# Substitutions in a nanobody against a Limisphaerales acyl carrier protein

The starting design was a 119-residue nanobody, modelled with all three CDRs against a helix and neighbouring loops of an acyl carrier protein from Limisphaerales. Every structure and binding effect described here was computed, not measured.

Target sequence: MAHMVDTEKIKALLWSAVDELNLQLRRDQRLAKSPEERLTGEGGRLDSLGLINLLVLTEQRIEAEFGCSVMLADDRAMAADTNPFATLGTLTEHIRKTLEQKLS

Starting nanobody: QVKLQESGGGLVQPGGSLRLSCASSVPLSSLQAIGWYRQAPGKQRELVAGILIGGILEYADSVKGRFTISRDDAKNTVFLQMNSLTTEDTAVYYCNAVRVGGGLAYEYWGQGTQVTVSS

Predicted complex (target, then binder):
């Protein structure tokens, strides 16, 4: 198996970003730290500002941890026919794939 | 610093159509999100349709199949085509954009355009 980015480390960074975002949200709007938590689309809990804030907070943590810059909030190369921002779980996988490409 | 100007609202009969426009003072490619919210009297503002980073389209369930969001990058303009309108669609429609600057996300709103669906 090729060298892969540790999914548990990605989750830890994303959970940390969620904690910071939640400080800015009303209590009834806060995200649960669960892969199934919906962000956008049907039943999604975030508006556009909330999503972009989460992505920016996550990008900052990724740069600090891995020493490389990723542009989650400005990924014009991403395919438009899937939504990687649907849940915290799909976002985690999107980040992992992005980092494996960047670090390989 | 982002200015948004809506147009195209008005009075229309049930079953009719309207096309809203939102002109941006900056290139659409500089925005992380742009789209439409609406607020009916006595109700909270709700997402209608949006274009997110990567070209991801979002629609409220209540408008899927009837409304279509699109953009014209050359004109810095986003459109909302509204078909099969009902009285439930009566609201002020607001253009909204999000842009990242200096590591922070900023939100911008237009002044709103009234859509009234009435016989």

Numbering is sequential along each chain, not by an antibody scheme. In CDR3, Val98 lay against target Ser48, Leu49 and Ile52, and Val100 against target Val56. Gln32 of CDR1 and Ile53 of CDR2 shared target Ile52 and Ala73, while binder Ile53 and Ile56 both met target Phe85. Binder Glu58 hydrogen-bonded to the backbone of target Gly41. Each step modified the current lead, the best design up to that point.

## Step 1: Ile56Gly + Ala105Pro

Predicted affinity decreased sharply with Ile56Gly + Ala105Pro, and the variant could not be placed reliably. Glycine removed the side chain that had covered target Asn83 and Phe85, while proline may have strained CDR3 beside the target helix. Either could have been responsible.

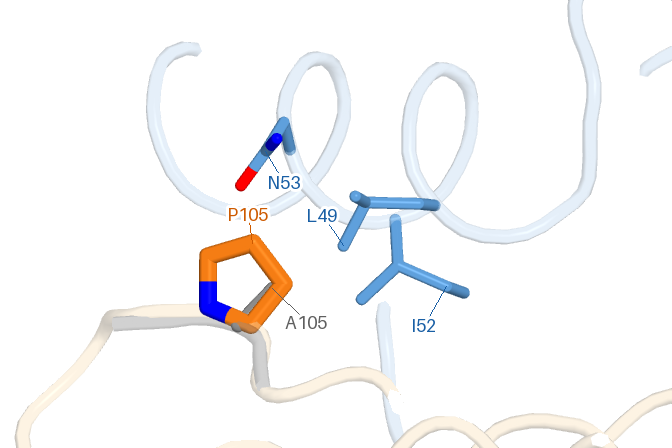
Ala105Pro overlaid on the earlier pose, with the old side chain gray, the new one orange, and target Leu49, Ile52 and Asn53 blue. In every panel, a dashed line is a polar contact in that particular model; some don't hold up in repeat predictions, and the text doesn't count them.

## Step 2: Ile53Leu + Ile56Leu + Val98Ile

Ile53Leu + Ile56Leu + Val98Ile was predicted to impair binding. Binder residue 53 exchanged target Ile52 for Leu55, residue 56 exchanged target Phe85 for Met78, and residue 98 kept its partners. The hydrogen bond from binder Glu58 disappeared. All three side chains stayed hydrophobic, so shape probably made the difference.

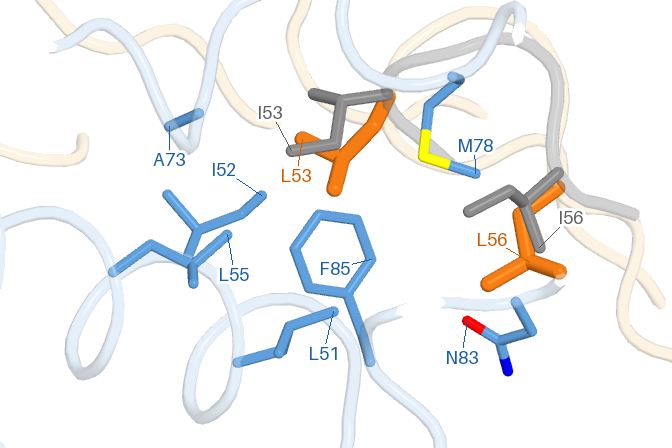
Ile53Leu + Ile56Leu with target Ile52, Leu55, Met78 and Phe85.

## Step 3: Gly54Asp + Val100Trp + Gly103Asn

With Gly54Asp + Val100Trp + Gly103Asn, predicted binding was much weaker, and no dependable pose emerged. Aspartate may have been repelled by nearby target Asp75, and the two larger CDR3 residues may have crowded target Val56.

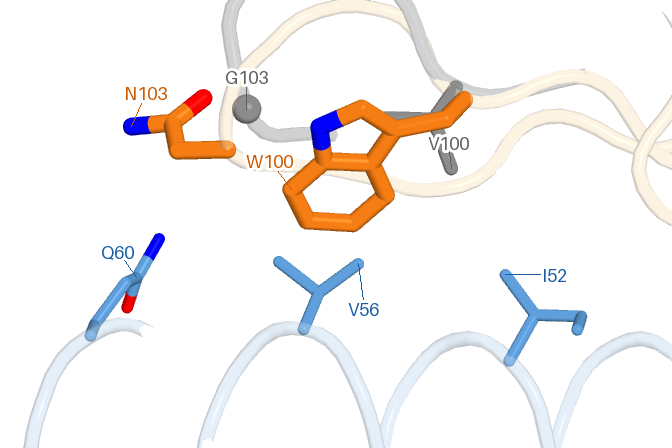
Val100Trp + Gly103Asn overlaid on the earlier pose, with target Ile52, Val56 and Gln60.

## Step 4: Gln32Tyr + Ile56Leu + Gly102Arg

Gln32Tyr + Ile56Leu + Gly102Arg greatly reduced predicted binding and left the pose uncertain. Tyrosine may have been too bulky beside target Ile52 and Ala73, and binder Leu56 had already featured in a weaker variant. Binder Gly102 had made no consistent contact.

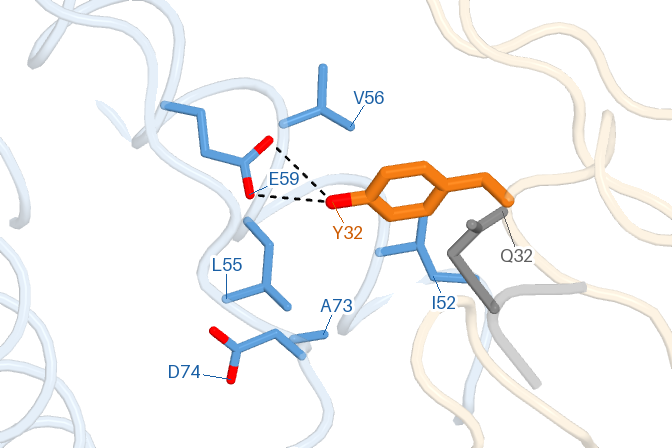
Gln32Tyr with target Ile52, Leu55, Ala73 and Asp74.

## Step 5: Leu52Thr + Tyr106Gln

A large decrease in predicted affinity followed Leu52Thr + Tyr106Gln. Both original residues had only grazed the target, yet binder Glu58 lost its hydrogen bond, and binder Val98 and Glu107 lost contact with target Ser48 and Leu49, respectively. The replaced residues may have helped position the loops.

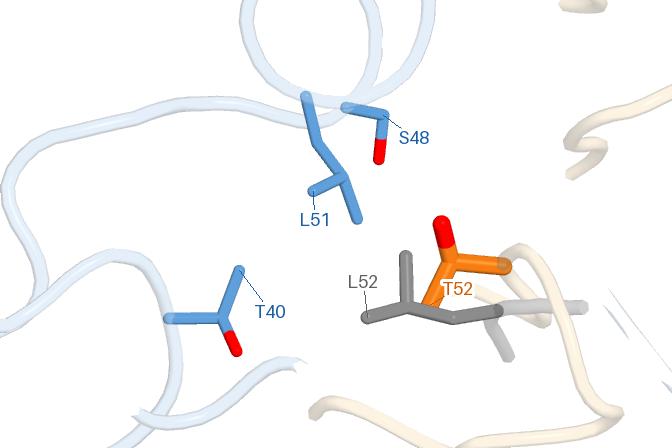
Leu52Thr with target Thr40, Ser48 and Leu51.

## Step 6: Ala33Thr + Val98Gln

Ala33Thr + Val98Gln was predicted to impair binding severely, with no clear placement of the nanobody. Binder Ala33 had only brushed target Ser48, whereas Val98 had also rested on target Leu49 and Ile52. A polar amide probably suited that hydrophobic patch poorly, though its effect was not isolated.

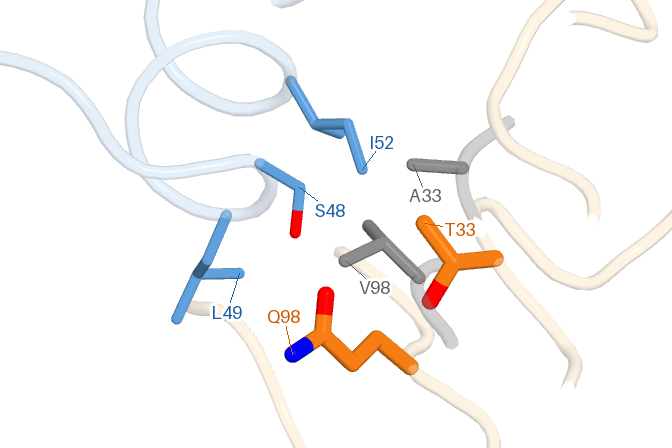
Ala33Thr + Val98Gln with target Ser48, Leu49 and Ile52.

## Step 7: Ala33Phe + Ile53Val

Predicted affinity increased with Ala33Phe + Ile53Val, which became the current lead. The new ring lay against target Ser48, while valine kept target Ala73 and Phe85, left Ile52 and reached Asp74 and Asp75. Binder framework residue Tyr37 gained hydrogen bonds to target Ser48, including its backbone, and binder Glu58 gained one to target Asn83. Together the substitutions may have seated the nanobody more snugly.

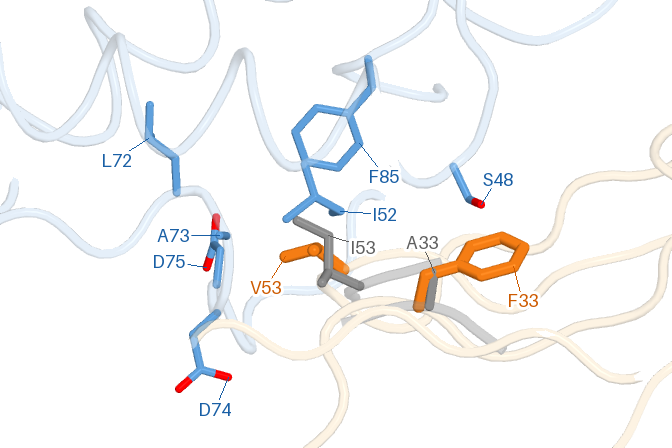
Ala33Phe + Ile53Val with target Ser48, Ala73, Asp74, Asp75 and Phe85.

## Step 8: Gly55Thr + Glu58Ser + Glu107Tyr

Predicted binding was far weaker after Gly55Thr + Glu58Ser + Glu107Tyr, and the pose was unresolved. Tyrosine removed a like charge near target Asp47, but serine was probably too short to keep the hydrogen bonds to target Gly41 and Asn83. Threonine also added bulk near target Met78.

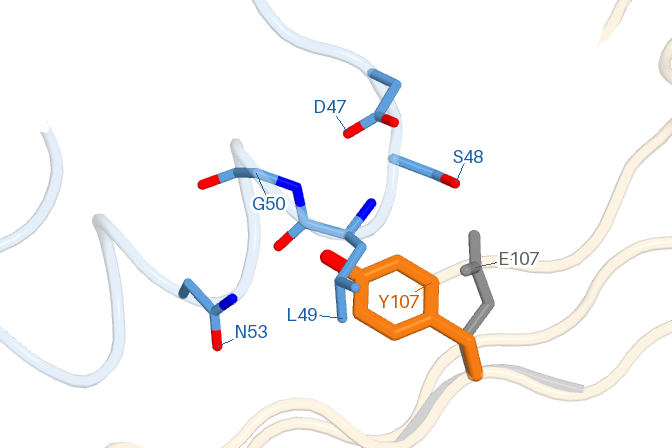
Glu107Tyr overlaid on the earlier pose, with target Asp47, Leu49 and Asn53.

## Step 9: Ser29Tyr + Val53Thr

Ser29Tyr + Val53Thr reduced predicted binding. Binder residue 29 made no lasting contact in either form. Threonine kept target Ala73 but lost Asp74, Asp75 and Phe85, and binder Glu58 released target Asn83. A hydroxyl in place of a methyl may have suited this partly hydrophobic site less well.

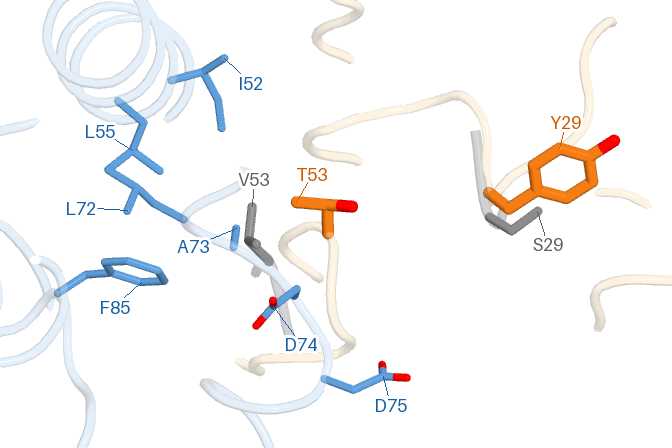
Ser29Tyr + Val53Thr with target Ala73, Asp74, Asp75 and Phe85.

## Step 10: Phe33Asn + Ile56Trp + Ala105Leu

Phe33Asn + Ile56Trp + Ala105Leu decreased predicted affinity steeply and gave no trustworthy pose. The ring against target Ser48 was gone, while larger side chains may have crowded the target's Asn83 to Phe85 loop and its helix.

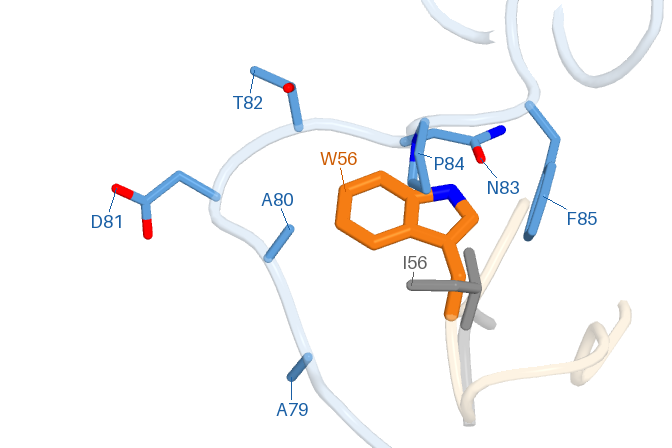
Ile56Trp with target Ala80, Asn83, Pro84 and Phe85.

## Step 11: Gln32His + Gly103His

Predicted binding was greatly reduced by Gln32His + Gly103His. Binder His32 kept target Ile52 but lost Ala73, and His103, like glycine, only skimmed target Val56 and Gln60. Binder Glu58 lost its bond to target Asn83. These modest changes did not explain so large a drop.

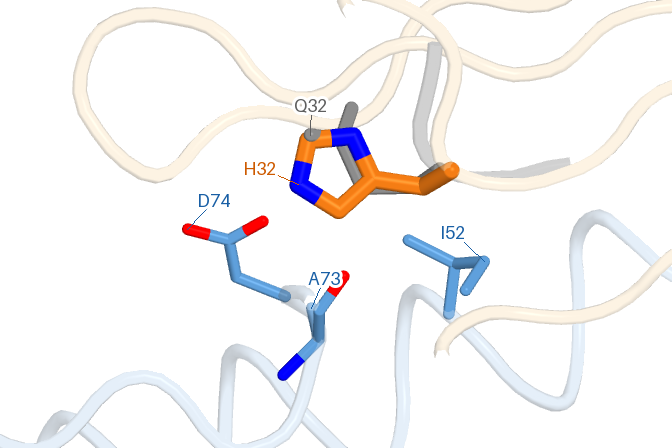
Gln32His with target Ile52, Ala73 and Asp74.

## Step 12: Ser29Gly + Phe33Asn

Ser29Gly + Phe33Asn made predicted binding much weaker. Asparagine hydrogen-bonded to target Ser48, but binder Tyr37 and Asn96 each lost a bond to that serine, suggesting competition for one partner. The Glu58 bond to target Asn83 also went. Binder Gly29 made no consistent contact but may have loosened CDR1.

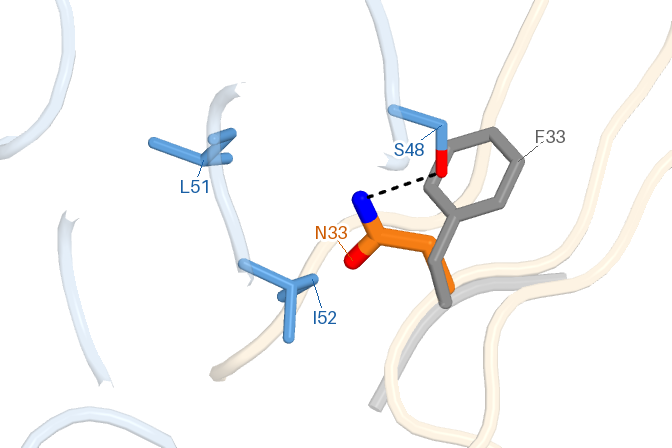
Phe33Asn with target Ser48, Leu51 and Ile52.

## Step 13: Leu52Asn + Gly103Ser

Predicted affinity decreased with Leu52Asn + Gly103Ser. Both positions touched the target only lightly, before and after, so the effect was probably indirect. Binder Val53 gained target Ile52 and Leu55, but binder Tyr37 lost its hydrogen bonds to target Ser48, and binder Ile56 left target Pro84.

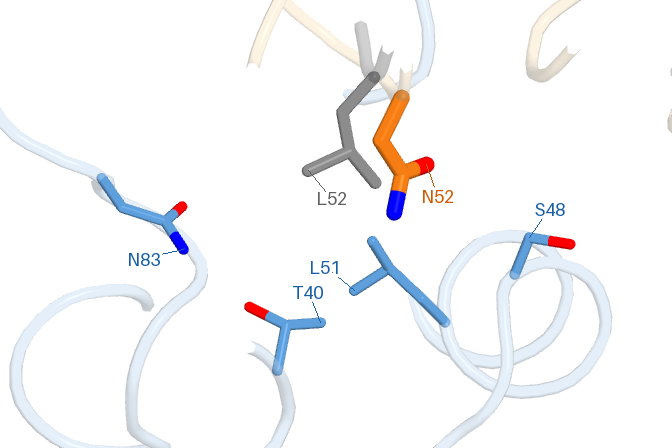
Leu52Asn with target Thr40, Ser48, Leu51 and Asn83.

## Step 14: Gly55Pro + Ile56Met + Leu104Arg

Gly55Pro + Ile56Met + Leu104Arg was predicted to improve binding, and all three joined the current lead. Proline rested on target Met78 and Ala80, where glycine had only grazed Met78, and may have stiffened CDR2. Methionine kept target Asn83 and Phe85 but not Pro84, and binder residue 104 still had no regular partner. The backbone of binder Ser29 gained a hydrogen bond to target Arg76, although Glu58 lost its bond to target Asn83.

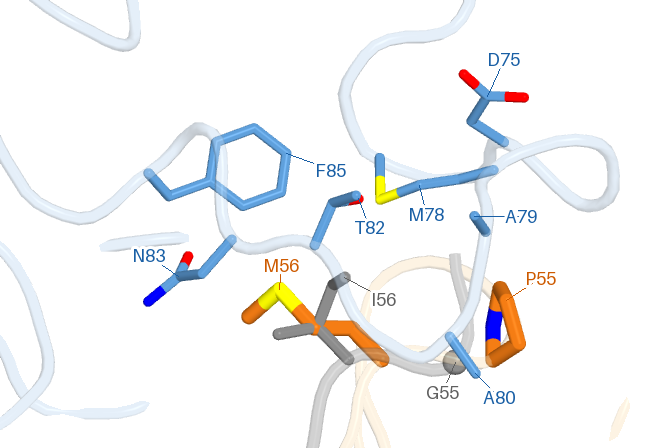
Gly55Pro + Ile56Met with target Met78, Ala80, Asn83 and Phe85.

## Step 15: Leu52Tyr + Gly54Phe

Predicted binding was stronger with Leu52Tyr + Gly54Phe, and both were carried forward. Two marginal CDR2 positions became central: tyrosine lay against target Ser48, Leu51 and Ile52, and phenylalanine nestled among target Leu51, Ile52, Leu55, Ala73, Asp75, Met78 and Phe85. Binder Val53 gave up target Ala73 and Met78 and gained Arg76. Filling this largely hydrophobic site plausibly helped, though neither ring was tested alone.

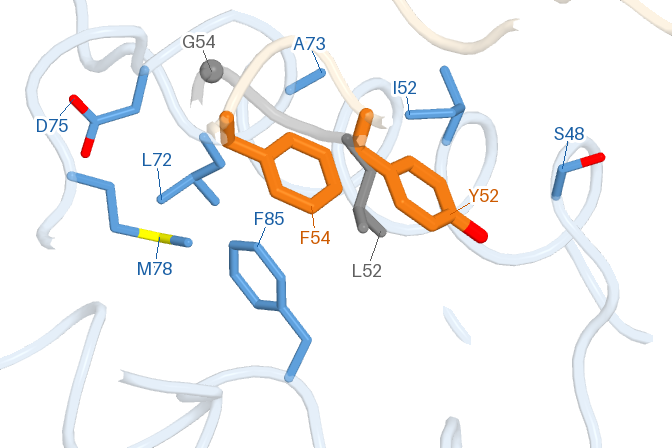
Leu52Tyr + Gly54Phe with target Ser48, Ile52, Ala73, Met78 and Phe85.

## Step 16: Phe33Asn + Pro55Met + Asn96Leu

Phe33Asn + Pro55Met + Asn96Leu weakened predicted binding, and the nanobody adopted a different pose. Methionine lost proline's contacts with target Arg76, Met78 and Ala80. At target Ser48, binder Asn33 made only a glancing contact, and the Leu96 side chain could not replace asparagine's hydrogen bond. Losing support at both sites may have caused the shift.

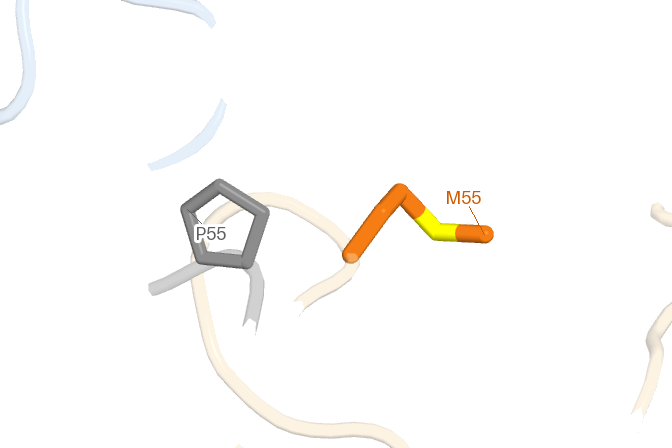
Pro55Met with the old binder overlaid on the new pose and no target residue near enough to draw.

## Step 17: Gln32Met + Phe54Trp + Val100Leu

With Gln32Met + Phe54Trp + Val100Leu, predicted affinity decreased sharply. Binder Met32 and Leu100 kept target Ile52 and Val56, respectively, and tryptophan retained all of phenylalanine's target partners except Asp75. However, binder Ser29 lost its bond to target Arg76, and binder Val53 left target Asp74 and Arg76. The larger ring may have displaced that target loop, but the other substitutions could have contributed.

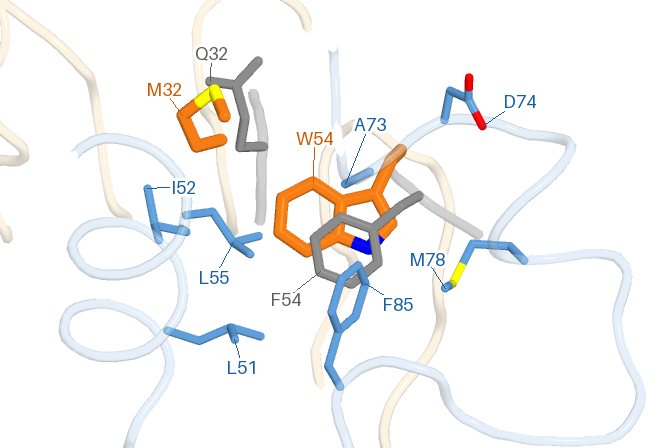
Gln32Met + Phe54Trp with target Leu51, Ile52, Leu55, Ala73, Met78 and Phe85.

## The final design

The best design came from step 15 and carried Ala33Phe + Leu52Tyr + Ile53Val + Gly54Phe + Gly55Pro + Ile56Met + Leu104Arg. Its predicted binding was far stronger than the starting design's, and its interface was modelled with confidence.

Final nanobody: QVKLQESGGGLVQPGGSLRLSCASSVPLSSLQFIGWYRQAPGKQRELVAGIYVFPMLEYADSVKGRFTISRDDAKNTVFLQMNSLTTEDTAVYYCNAVRVGGGRAYEYWGQGTQVTVSS

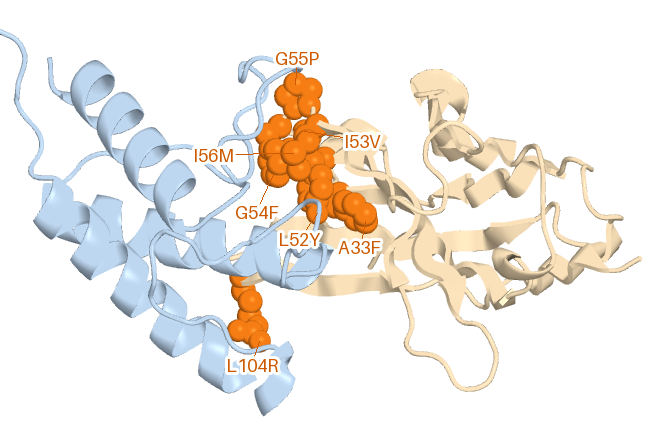
The final complex, with the target pale blue, the binder pale orange and the substituted side chains as orange spheres.

## What this target wants from a binder

The predictions favored a hydrophobic CDR2 between the target's helix and its Ala73 to Phe85 stretch: aromatic Tyr52 and Phe54, compact Val53, rigid Pro55 and flexible Met56. Around target Ser48, they favored the ring of binder Phe33, with hydrogen bonds from Tyr37 and Asn96. Small hydrophobic side chains at binder positions 98 and 100 covered target Leu49, Ile52 and Val56, alongside binder Gln32.

The predictions disfavored variants with small polar residues at binder positions 33, 52 or 53, glutamine at 98, aspartate or tryptophan at 54, or replacements for Gln32 or Gly103. Because substitutions always came in groups, these preferences remained inferences about individual positions.